The binder covers a mostly helical surface of an MLLE-like domain-containing protein from Triticeae. One stretch of this surface presents lysines, a serine and a proline, while another mixes asparagines with nonpolar residues such as methionine, alanine and leucine.

The target sequence, possibly one domain of the protein: MLQDVNSQLNNVTQYVGTMAASLSASMAQEASQEDPQQKSKEKAISELARLSFTGSEIVEAATVFAKAPNQMNMMLALPENLRREYVLKMLSDEKKKHG

The starting binder, a nanobody (VHH): EVQLLESGGGEVQPGGSLRLSCAASGFTFSGDVLSWYRQAPGKQREWVSTINSGGDALYAESVKGRFTISRDNAKNTLYLQMSSLRAEDTAVYYCARGYFDEDSDDGDWVRVWGQGTLVTVKP

Structure prediction before any mutation:
């Protein structure tokens, strides 16, 4: 059971890593040389994976963070044990806004 | 030189109210995430509430509905309005500023603490 979870986590991490790399490259091109939030974005994506969000949830959260960096900063400022709950609420609220 | 200074603590009876203030110097509140924490004697520091630059606020379950966090960027001041106070709210209350330290090579999320203000709720 733990081995199956670790295997699934590795697969999700690889898919997320590939998608995140593509998104990061696109954003870096538009932001020119140094994006002051680049390290913050990398930490946020890593934290989402560490918190066991699905690949779909990570992409959705990253999209919200790109549009609203305050939400990313809020998640990172919270105690570690509250971050998963915050992201779930954030995604739920985003759904209500856009129907 | 960044400083956070809490005030407004004191002794209050159960059910009473207090308003805590946290004045900042050495920087201007803008995109910062601001928080209140508390530490009761012999316990670890506990998160109370957080507010972002857009005014979105979160509260620990134990204080939800009784405490209200707010910020006044023009006065560089963070507030915590406490009502319906209980004995378990007795603690030293700290304000905290969270920001990303871009000068760090590894890029770290940094939290700066104030000195604390004591709130005592007595029977």
């Amino acid at each position: 059971m733990l081995q199956d979870v670790n295997s699934q986590l590795n697969n999700v991490t690889q898919y997320v890593g590939t998608m995140a790399a593509s998104l990061s490259a696109s954003m870096a091109q538009e932001a020119s040389q140094e994006d002051p939030q680049q390290k913050s974005k990398e930490k946020a994506i890593s934290e989402l994976a560490r918190l066991s969000f699905t690949g779909s949830e990570i992409v959705e959260a990253a999209t919200v963070f790109a549009k609203a960096p305050n939400q990313m900063n809020m998640m990172l400022a919270l105690p570690e044990n509250l971050r998963r709950e915050y992201v779930l609420k954030m995604l739920s609220d985003e759904k209500k806004k856009h129907g | 030189e960044v400083q956070l200074l809490e005030s407004g603590g004191g002794e209050v009876q159960p059910g009473g109210s207090l308003r805590l203030s946290c004045a900042a110097s050495g920087f201007t509140f803008s995109g910062d995430v601001l928080s209140w924490y508390r530490q009761a004697p012999g316990k670890q520091r506990e998160w109370v509430s957080t507010i972002n630059s857009g005014g979105d606020a979160l509260y620990a379950e134990s204080v939800k509905g009784r405490f209200t966090i707010s910020r006044d960027n023009a006065k560089n001041t963070l507030y915590l309005q406490m009502s319906s106070l209980r004995a378990e709210d007795t603690a030293v209350y700290y304000c905290a500023r969270g920001y990303f330290d871009e000068d760090s090579d590894d890029g770290d999320w940094v939290r700066v603490w104030g000195q604390g203000t004591l709130v005592t709720v007595k029977p």

Every structure and binding outcome here is predicted by computation, and none is measured in an experiment. Residues are numbered sequentially along each chain, not by an antibody scheme. Each variant is made from, and compared with, the best design so far, called the working design. At first this is the starting nanobody, which has no reliable placement on the target.

## Positions 33 and 105

What happens when V33T adds a hydroxyl in CDR1 and D105E lengthens an acidic side chain in CDR3? The pair is predicted to be harmless, but brings no gain and is not kept. Neither design is placed reliably enough to compare contacts.

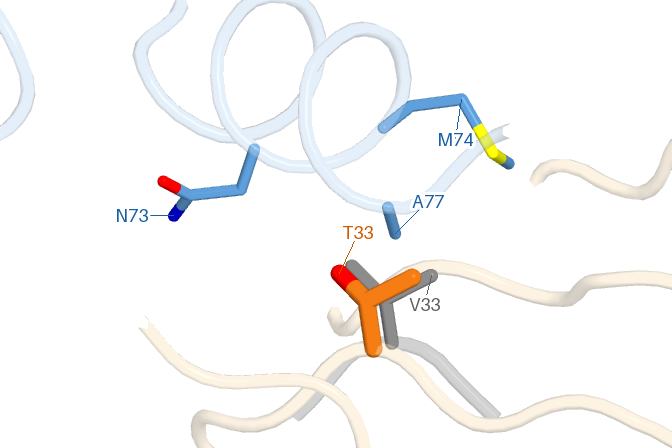
V33T near target Asn73, Met74 and Ala77, with the old side chain gray, the new one orange and target residues blue. Only one of the repeated predictions is pictured each time, with dashes for its possible hydrogen bonds; the text follows the consensus of the predictions, so the two can differ.

## Proline at 105

Does stiffening the CDR3 backbone with D105P make a difference? The variant comes out about level in the prediction and is set aside. Its position on the target remains uncertain.

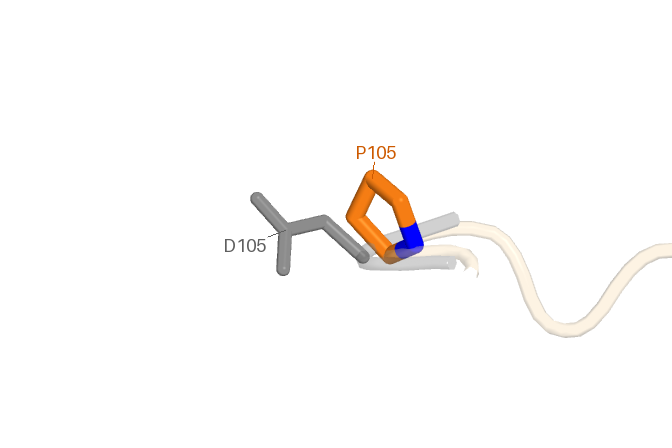
D105P, with the old binder laid onto the new pose and no target residue near enough to draw.

## Positions 107 and 109

What if G107W and W109N move a tryptophan earlier in CDR3? This is predicted to be harmful, so the starting sequence stays. With no trustworthy contacts before or after, the cause is unclear.

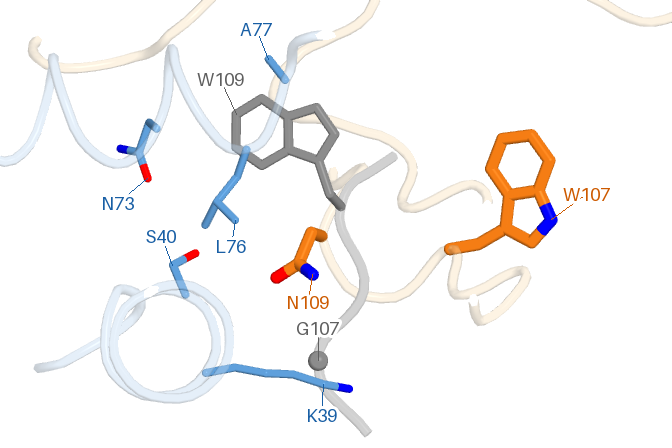
G107W and W109N with target Lys39, Ser40, Asn73, Leu76 and Ala77.

## Positions 52 and 111

How does the binder fare with N52D in CDR2 and R111T in CDR3, both shifting its charge toward negative? It comes out ahead in the prediction and becomes the working design.

The complex now has a credible arrangement, in which binder Asp52 rests against target Asn70 and Met74, while binder Thr111 makes no lasting contact. That points toward Asp52, but removing the arginine could matter indirectly, so neither edit can claim the gain alone.

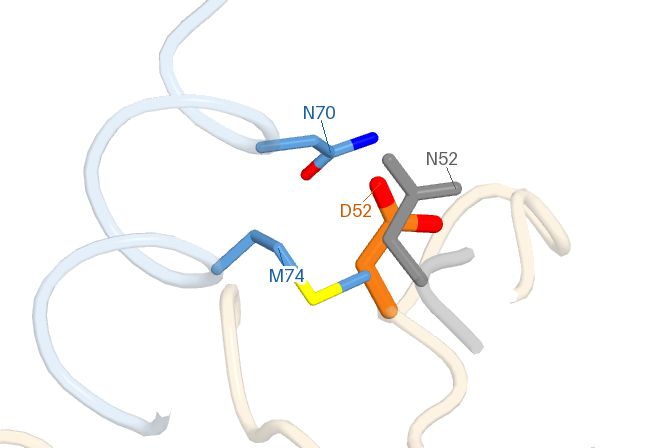
N52D beside target Asn70 and Met74.

## Positions 30 and 109

What follows from pairing S30I in CDR1 with W109N? The variant falls far behind in the prediction and is dropped.

Binder Ser30 has no steady partner, whereas Trp109 lies against target Asn73, Leu76 and Ala77. After the edits, the binder has no dependable placement. Losing the broad ring is the likelier cause, though it is not isolated here.

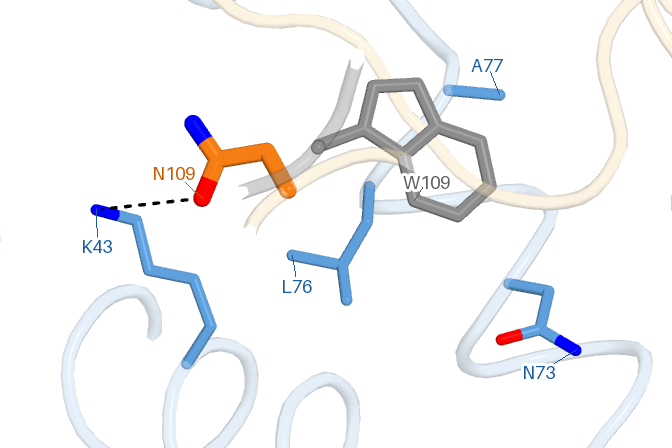
W109N with target Lys43, Asn73, Leu76 and Ala77.

## Positions 30 and 33

How do two larger CDR1 side chains, S30Q and V33L, compare? They are predicted to be very harmful and are not kept.

Binder Val33 nestles against target Asn73, Met74 and Ala77, while Ser30 holds no contact. The variant cannot be placed with confidence, perhaps because leucine crowds a space that suits valine, although Gln30 may contribute.

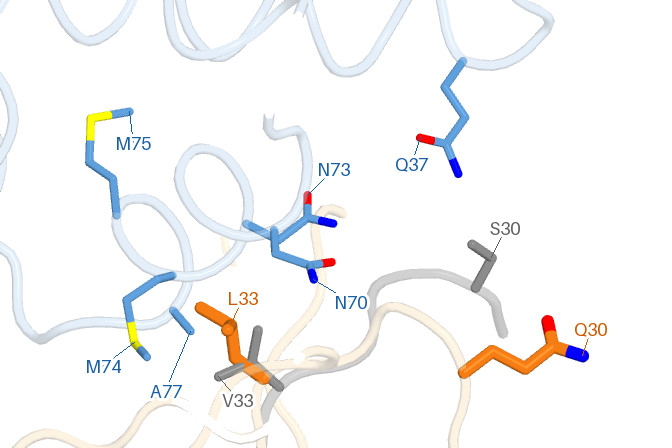
V33L and S30Q laid onto the earlier design's pose, with target Gln37, Asn70, Asn73, Met74, Met75 and Ala77.

## Positions 54 and 98

What comes of giving two glycines side chains, through G54Q in CDR2 and G98F in CDR3? The pair is predicted to be helpful, and both edits join the working design.

Binder Gln54 leans on target Asn70, which glycine only grazes. Binder Phe98 covers target Leu76 and Ala77, a nonpolar patch suited to a phenyl ring, where glycine has no steady contact. Either edit may drive the gain.

Elsewhere, binder Asp52 gains a hydrogen bond to target Asn70 as binder Ser53 loses one. The binder also gives up the Gly31 backbone hydrogen bond to target Asn73 and the Val33 contact with target Met74.

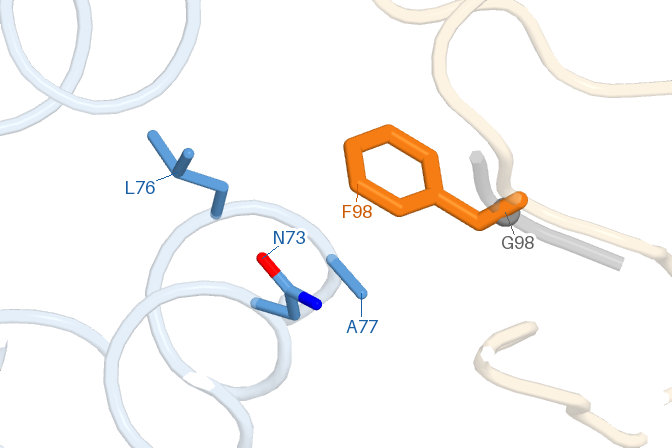
G98F beside target Asn73, Leu76 and Ala77.

## Threonine at 52

What does D52T do by trading a carboxylate for a branched, neutral side chain? It puts the variant far behind in the prediction, so Asp52 stays.

The aspartate hydrogen-bonds to target Asn70 and touches Met74, while threonine leaves the binder without a clear placement. Its hydroxyl may lack the reach or geometry for that bond.

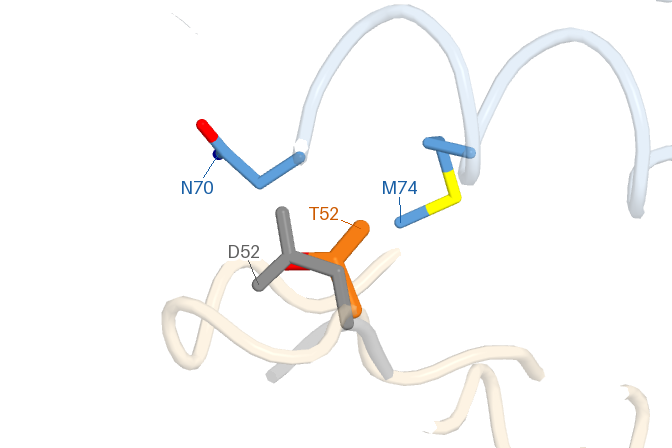
D52T laid onto the earlier design's pose, with target Asn70 and Met74.

## Positions 54 and 100

Suppose Q54G restores a glycine while F100Y adds a hydroxyl in CDR3: what then? The combination is predicted to be very harmful and is discarded.

In the working design, Gln54 meets target Asn70, and Phe100 lies along target Lys39 and Ser40. The variant has no reliable arrangement, and this comparison cannot divide the blame.

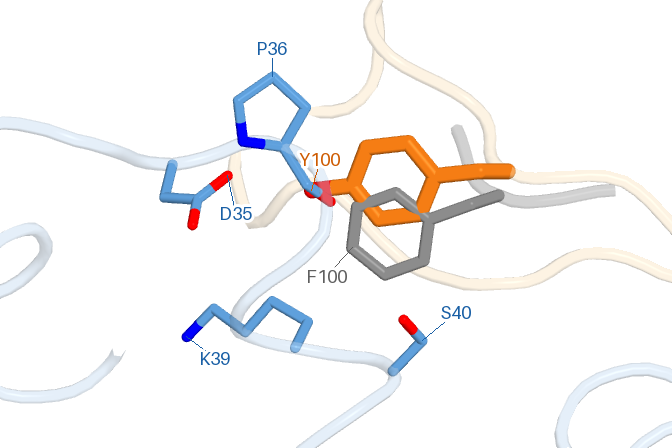
F100Y with target Asp35, Pro36, Lys39 and Ser40.

## Tyrosine at 100

And how does F100Y fare alone? It also comes out far behind in the prediction, so Phe100 remains.

The added hydroxyl is enough to unsettle the modelled complex. Where the ring meets target Lys39 and Ser40, there may be no room or hydrogen-bond partner for a polar tip.

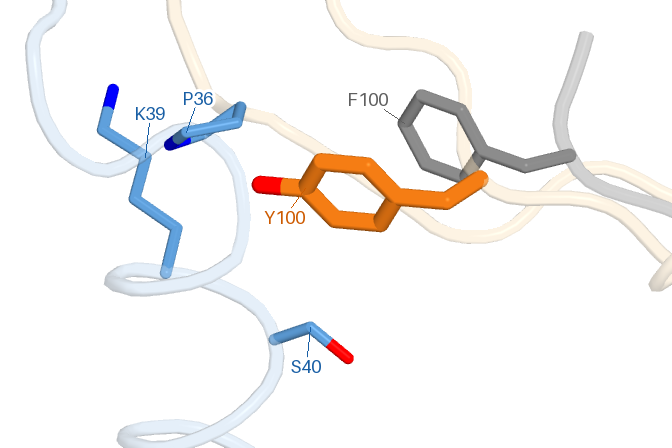
F100Y beside target Pro36, Lys39 and Ser40.

## Leucines in CDR2

What is the effect of making CDR2 more hydrophobic with T50L and Q54L? The edits are predicted to be very harmful, and neither is kept.

Binder Thr50 sits against target Met74, and binder Gln54 against target Asn70, but the variant has no convincing placement. Leucine could be too bulky at 50, a poor partner for an amide at 54, or both.

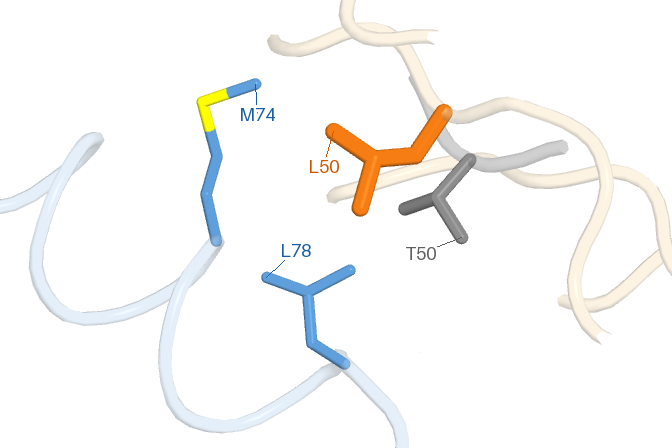
T50L near target Met74 and Leu78.

## Positions 52 and 98

What if D52N and F98G return two positions to their starting residues? The prediction leaves this variant far behind, and the working design stands.

The edits alter the group that hydrogen-bonds to target Asn70 and remove the ring covering target Leu76 and Ala77. The placement becomes uncertain, suggesting that the binder's Gln54 and Thr111 cannot make up for these changes.

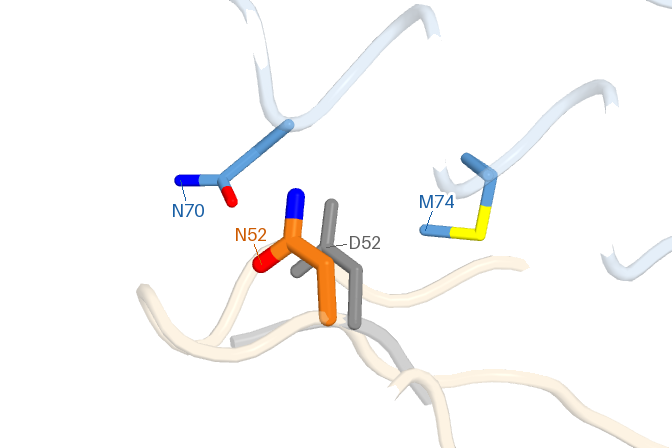
D52N beside target Asn70 and Met74.

## Tryptophan at 108

How does a large ring compare with a negative charge when D108W is made in CDR3? The variant comes out behind in the prediction and is not adopted.

Binder Asp108 forms a salt bridge with target Lys43. Tryptophan still touches that lysine but cannot pair with its charge, a plausible reason for the decline. Binder Trp109 also picks up contact with the lysine, while binder Phe100 and Glu102 lose target Ser40 and Pro36, respectively.

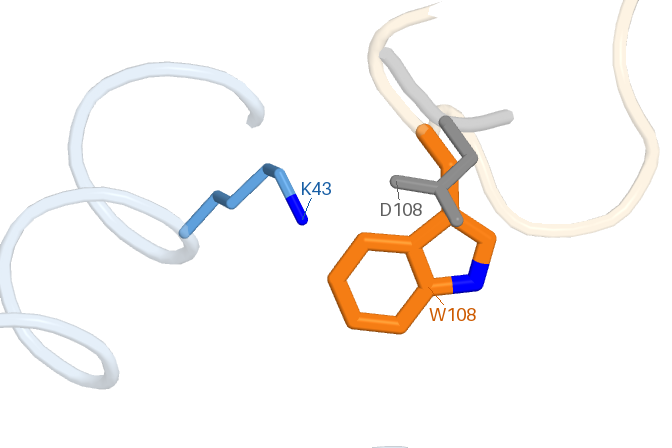
D108W near target Lys43, with the old binder laid onto the new pose.

## Tyrosine at 109

What does exchanging one aromatic residue for another, W109Y, bring? It is predicted to be very helpful and enters the working design.

By this stage, binder Trp109 contacts target Ser40, Asn73 and Leu76, hydrogen-bonding to Ser40. Tyrosine fits against target Ser40, Lys43 and Leu76 and hydrogen-bonds to Asn73 instead. A smaller ring with a polar tip seems to suit this partly polar patch. At target Met74, binder Val33 regains contact and binder Leu58 loses it.

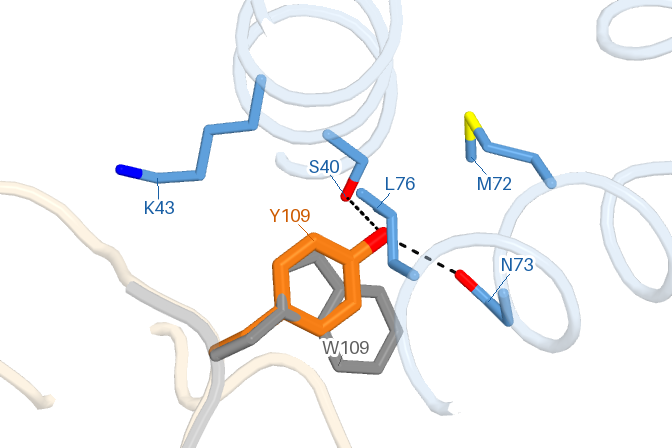
W109Y with target Ser40, Lys43, Met72, Asn73 and Leu76.

## Positions 51 and 109

Do two small trims, I51V in CDR2 and Y109F, matter? Together they are predicted to be harmful, so neither carries forward.

Binder residue 51 only brushes target Met74 either way. Phe109 keeps the ring contacts with target Ser40, Lys43 and Leu76 but loses the hydrogen bond to Asn73, while binder Leu58 returns to target Met74. The missing bond is the likeliest explanation, though I51V cannot be excluded.

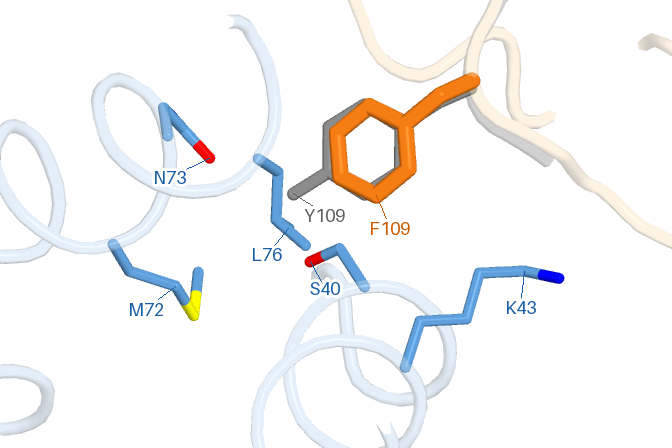
Y109F with target Ser40, Lys43, Met72, Asn73 and Leu76.

## Positions 100 and 102

What happens when F100T and E102D shorten two CDR3 side chains? The variant lands far behind in the prediction and is dropped.

Binder Phe100 rests on target Lys39 and Ser40, whereas binder Glu102 scarcely reaches target Pro36. No reliable placement survives the edits, more probably because of the lost ring than the shorter acid.

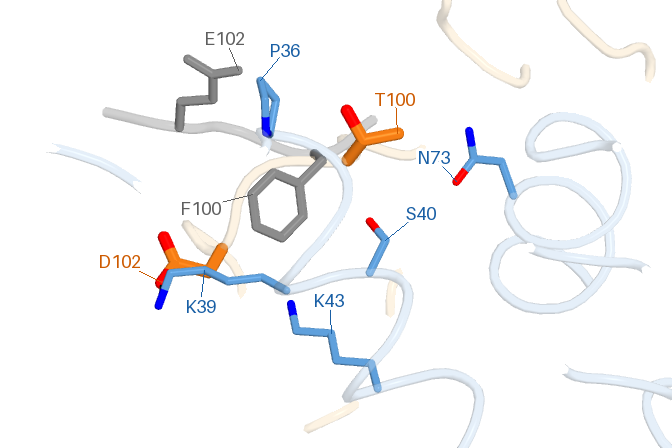
F100T and E102D with target Pro36, Lys39, Ser40, Lys43 and Asn73.

## Asparagine at 109

How does Y109N fare, offering hydrogen bonds without a ring? It is predicted to be very harmful, and Tyr109 stays.

Binder Asn109 hydrogen-bonds to the backbone of target Leu76, and binder Glu102 gains a backbone hydrogen bond to target Lys39. These apparently cannot replace the tyrosine's packing against target Ser40, Lys43 and Leu76 and its bond to Asn73.

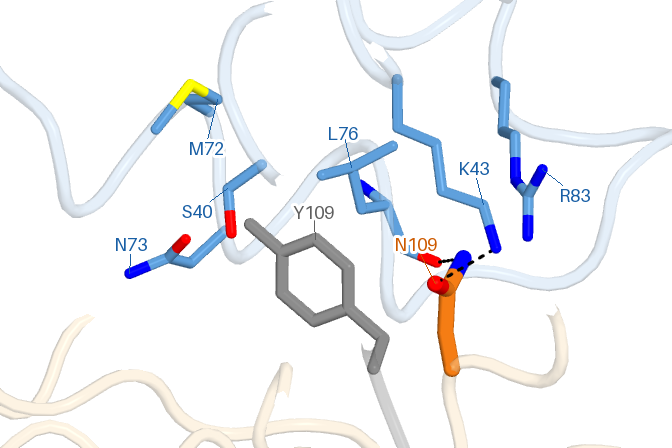
Y109N with target Ser40, Lys43, Met72, Asn73, Leu76 and Arg83.

## Glutamate at 56

Does lengthening a CDR2 acid with D56E change anything? The edit is predicted to be harmless but offers no clear advantage, so it is left out.

Binder Asp56 skims target Asn70 and Met74, and glutamate skims only Met74. So marginal a position probably tolerates either length.

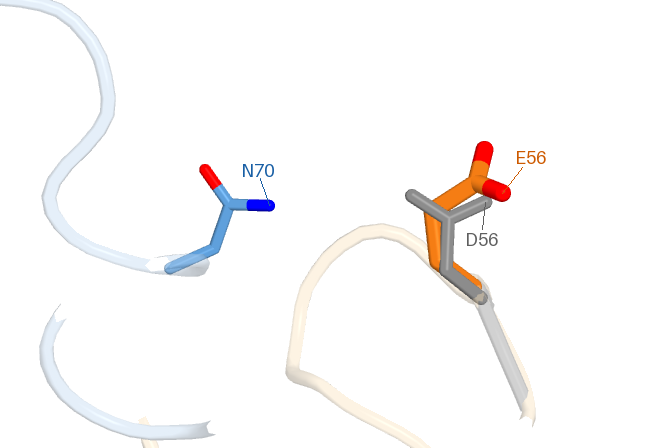
D56E near target Asn70.

## Asparagine at 98

What results when F98N replaces a phenyl ring with a small amide? The variant comes out far behind in the prediction and is not kept.

Binder Asn98 still touches target Ala77 but loses Leu76, while binder Leu58 gains target Met74. Like glycine, asparagine probably leaves too much of the nonpolar patch uncovered.

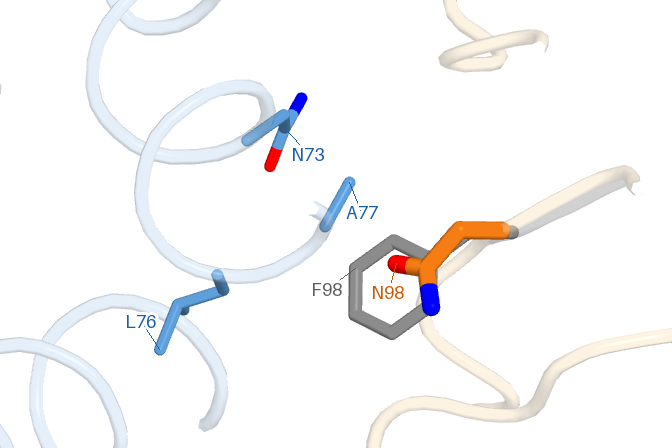
F98N beside target Asn73, Leu76 and Ala77.

## What the target wants

The best design overall is the W109Y variant, which also carries N52D, G54Q, G98F and R111T. It comes out far ahead of the start in the prediction, with a confidently modelled interface.

Its sequence: EVQLLESGGGEVQPGGSLRLSCAASGFTFSGDVLSWYRQAPGKQREWVSTIDSQGDALYAESVKGRFTISRDNAKNTLYLQMSSLRAEDTAVYYCARFYFDEDSDDGDYVTVWGQGTLVTVKP

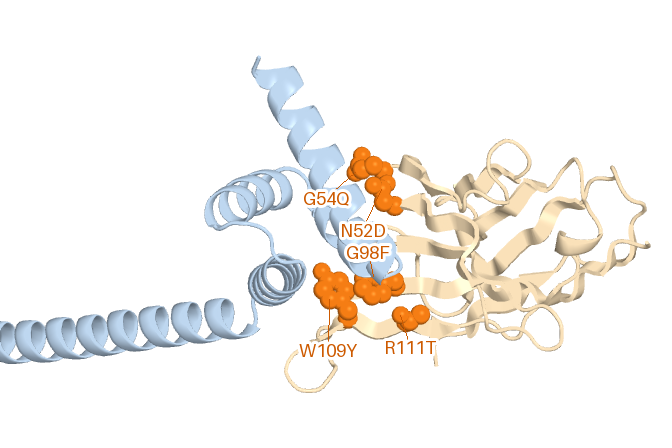
The whole final complex, with the target pale blue, the binder pale orange and side chains that differ from the start as orange spheres.

In the binder's CDR3, the predictions favor phenylalanine at 98 over target Leu76 and Ala77, phenylalanine at 100 against target Lys39 and Ser40, and aspartate at 108 to pair with target Lys43. At 109 they favor tyrosine, which combines ring packing with a hydrogen bond to target Asn73.

Around target Asn70 and Met74, they favor a hydrogen-bonding aspartate at binder position 52. The binder's polar Gln54 and compact Val33 and Thr50 also appear suitable, although these positions are only edited alongside others. Binder Trp47, in the framework, covers target Leu78, Pro79 and Leu82, and binder Leu58 meets target Leu78 and Tyr86, but neither is varied.

The predictions argue against threonine at binder position 52, tyrosine at 100, giving up the salt bridge at 108 and, less certainly, leucine at 33, 50 or 54. They also consistently disfavor replacing the rings at 98, 100 and 109 with small polar side chains.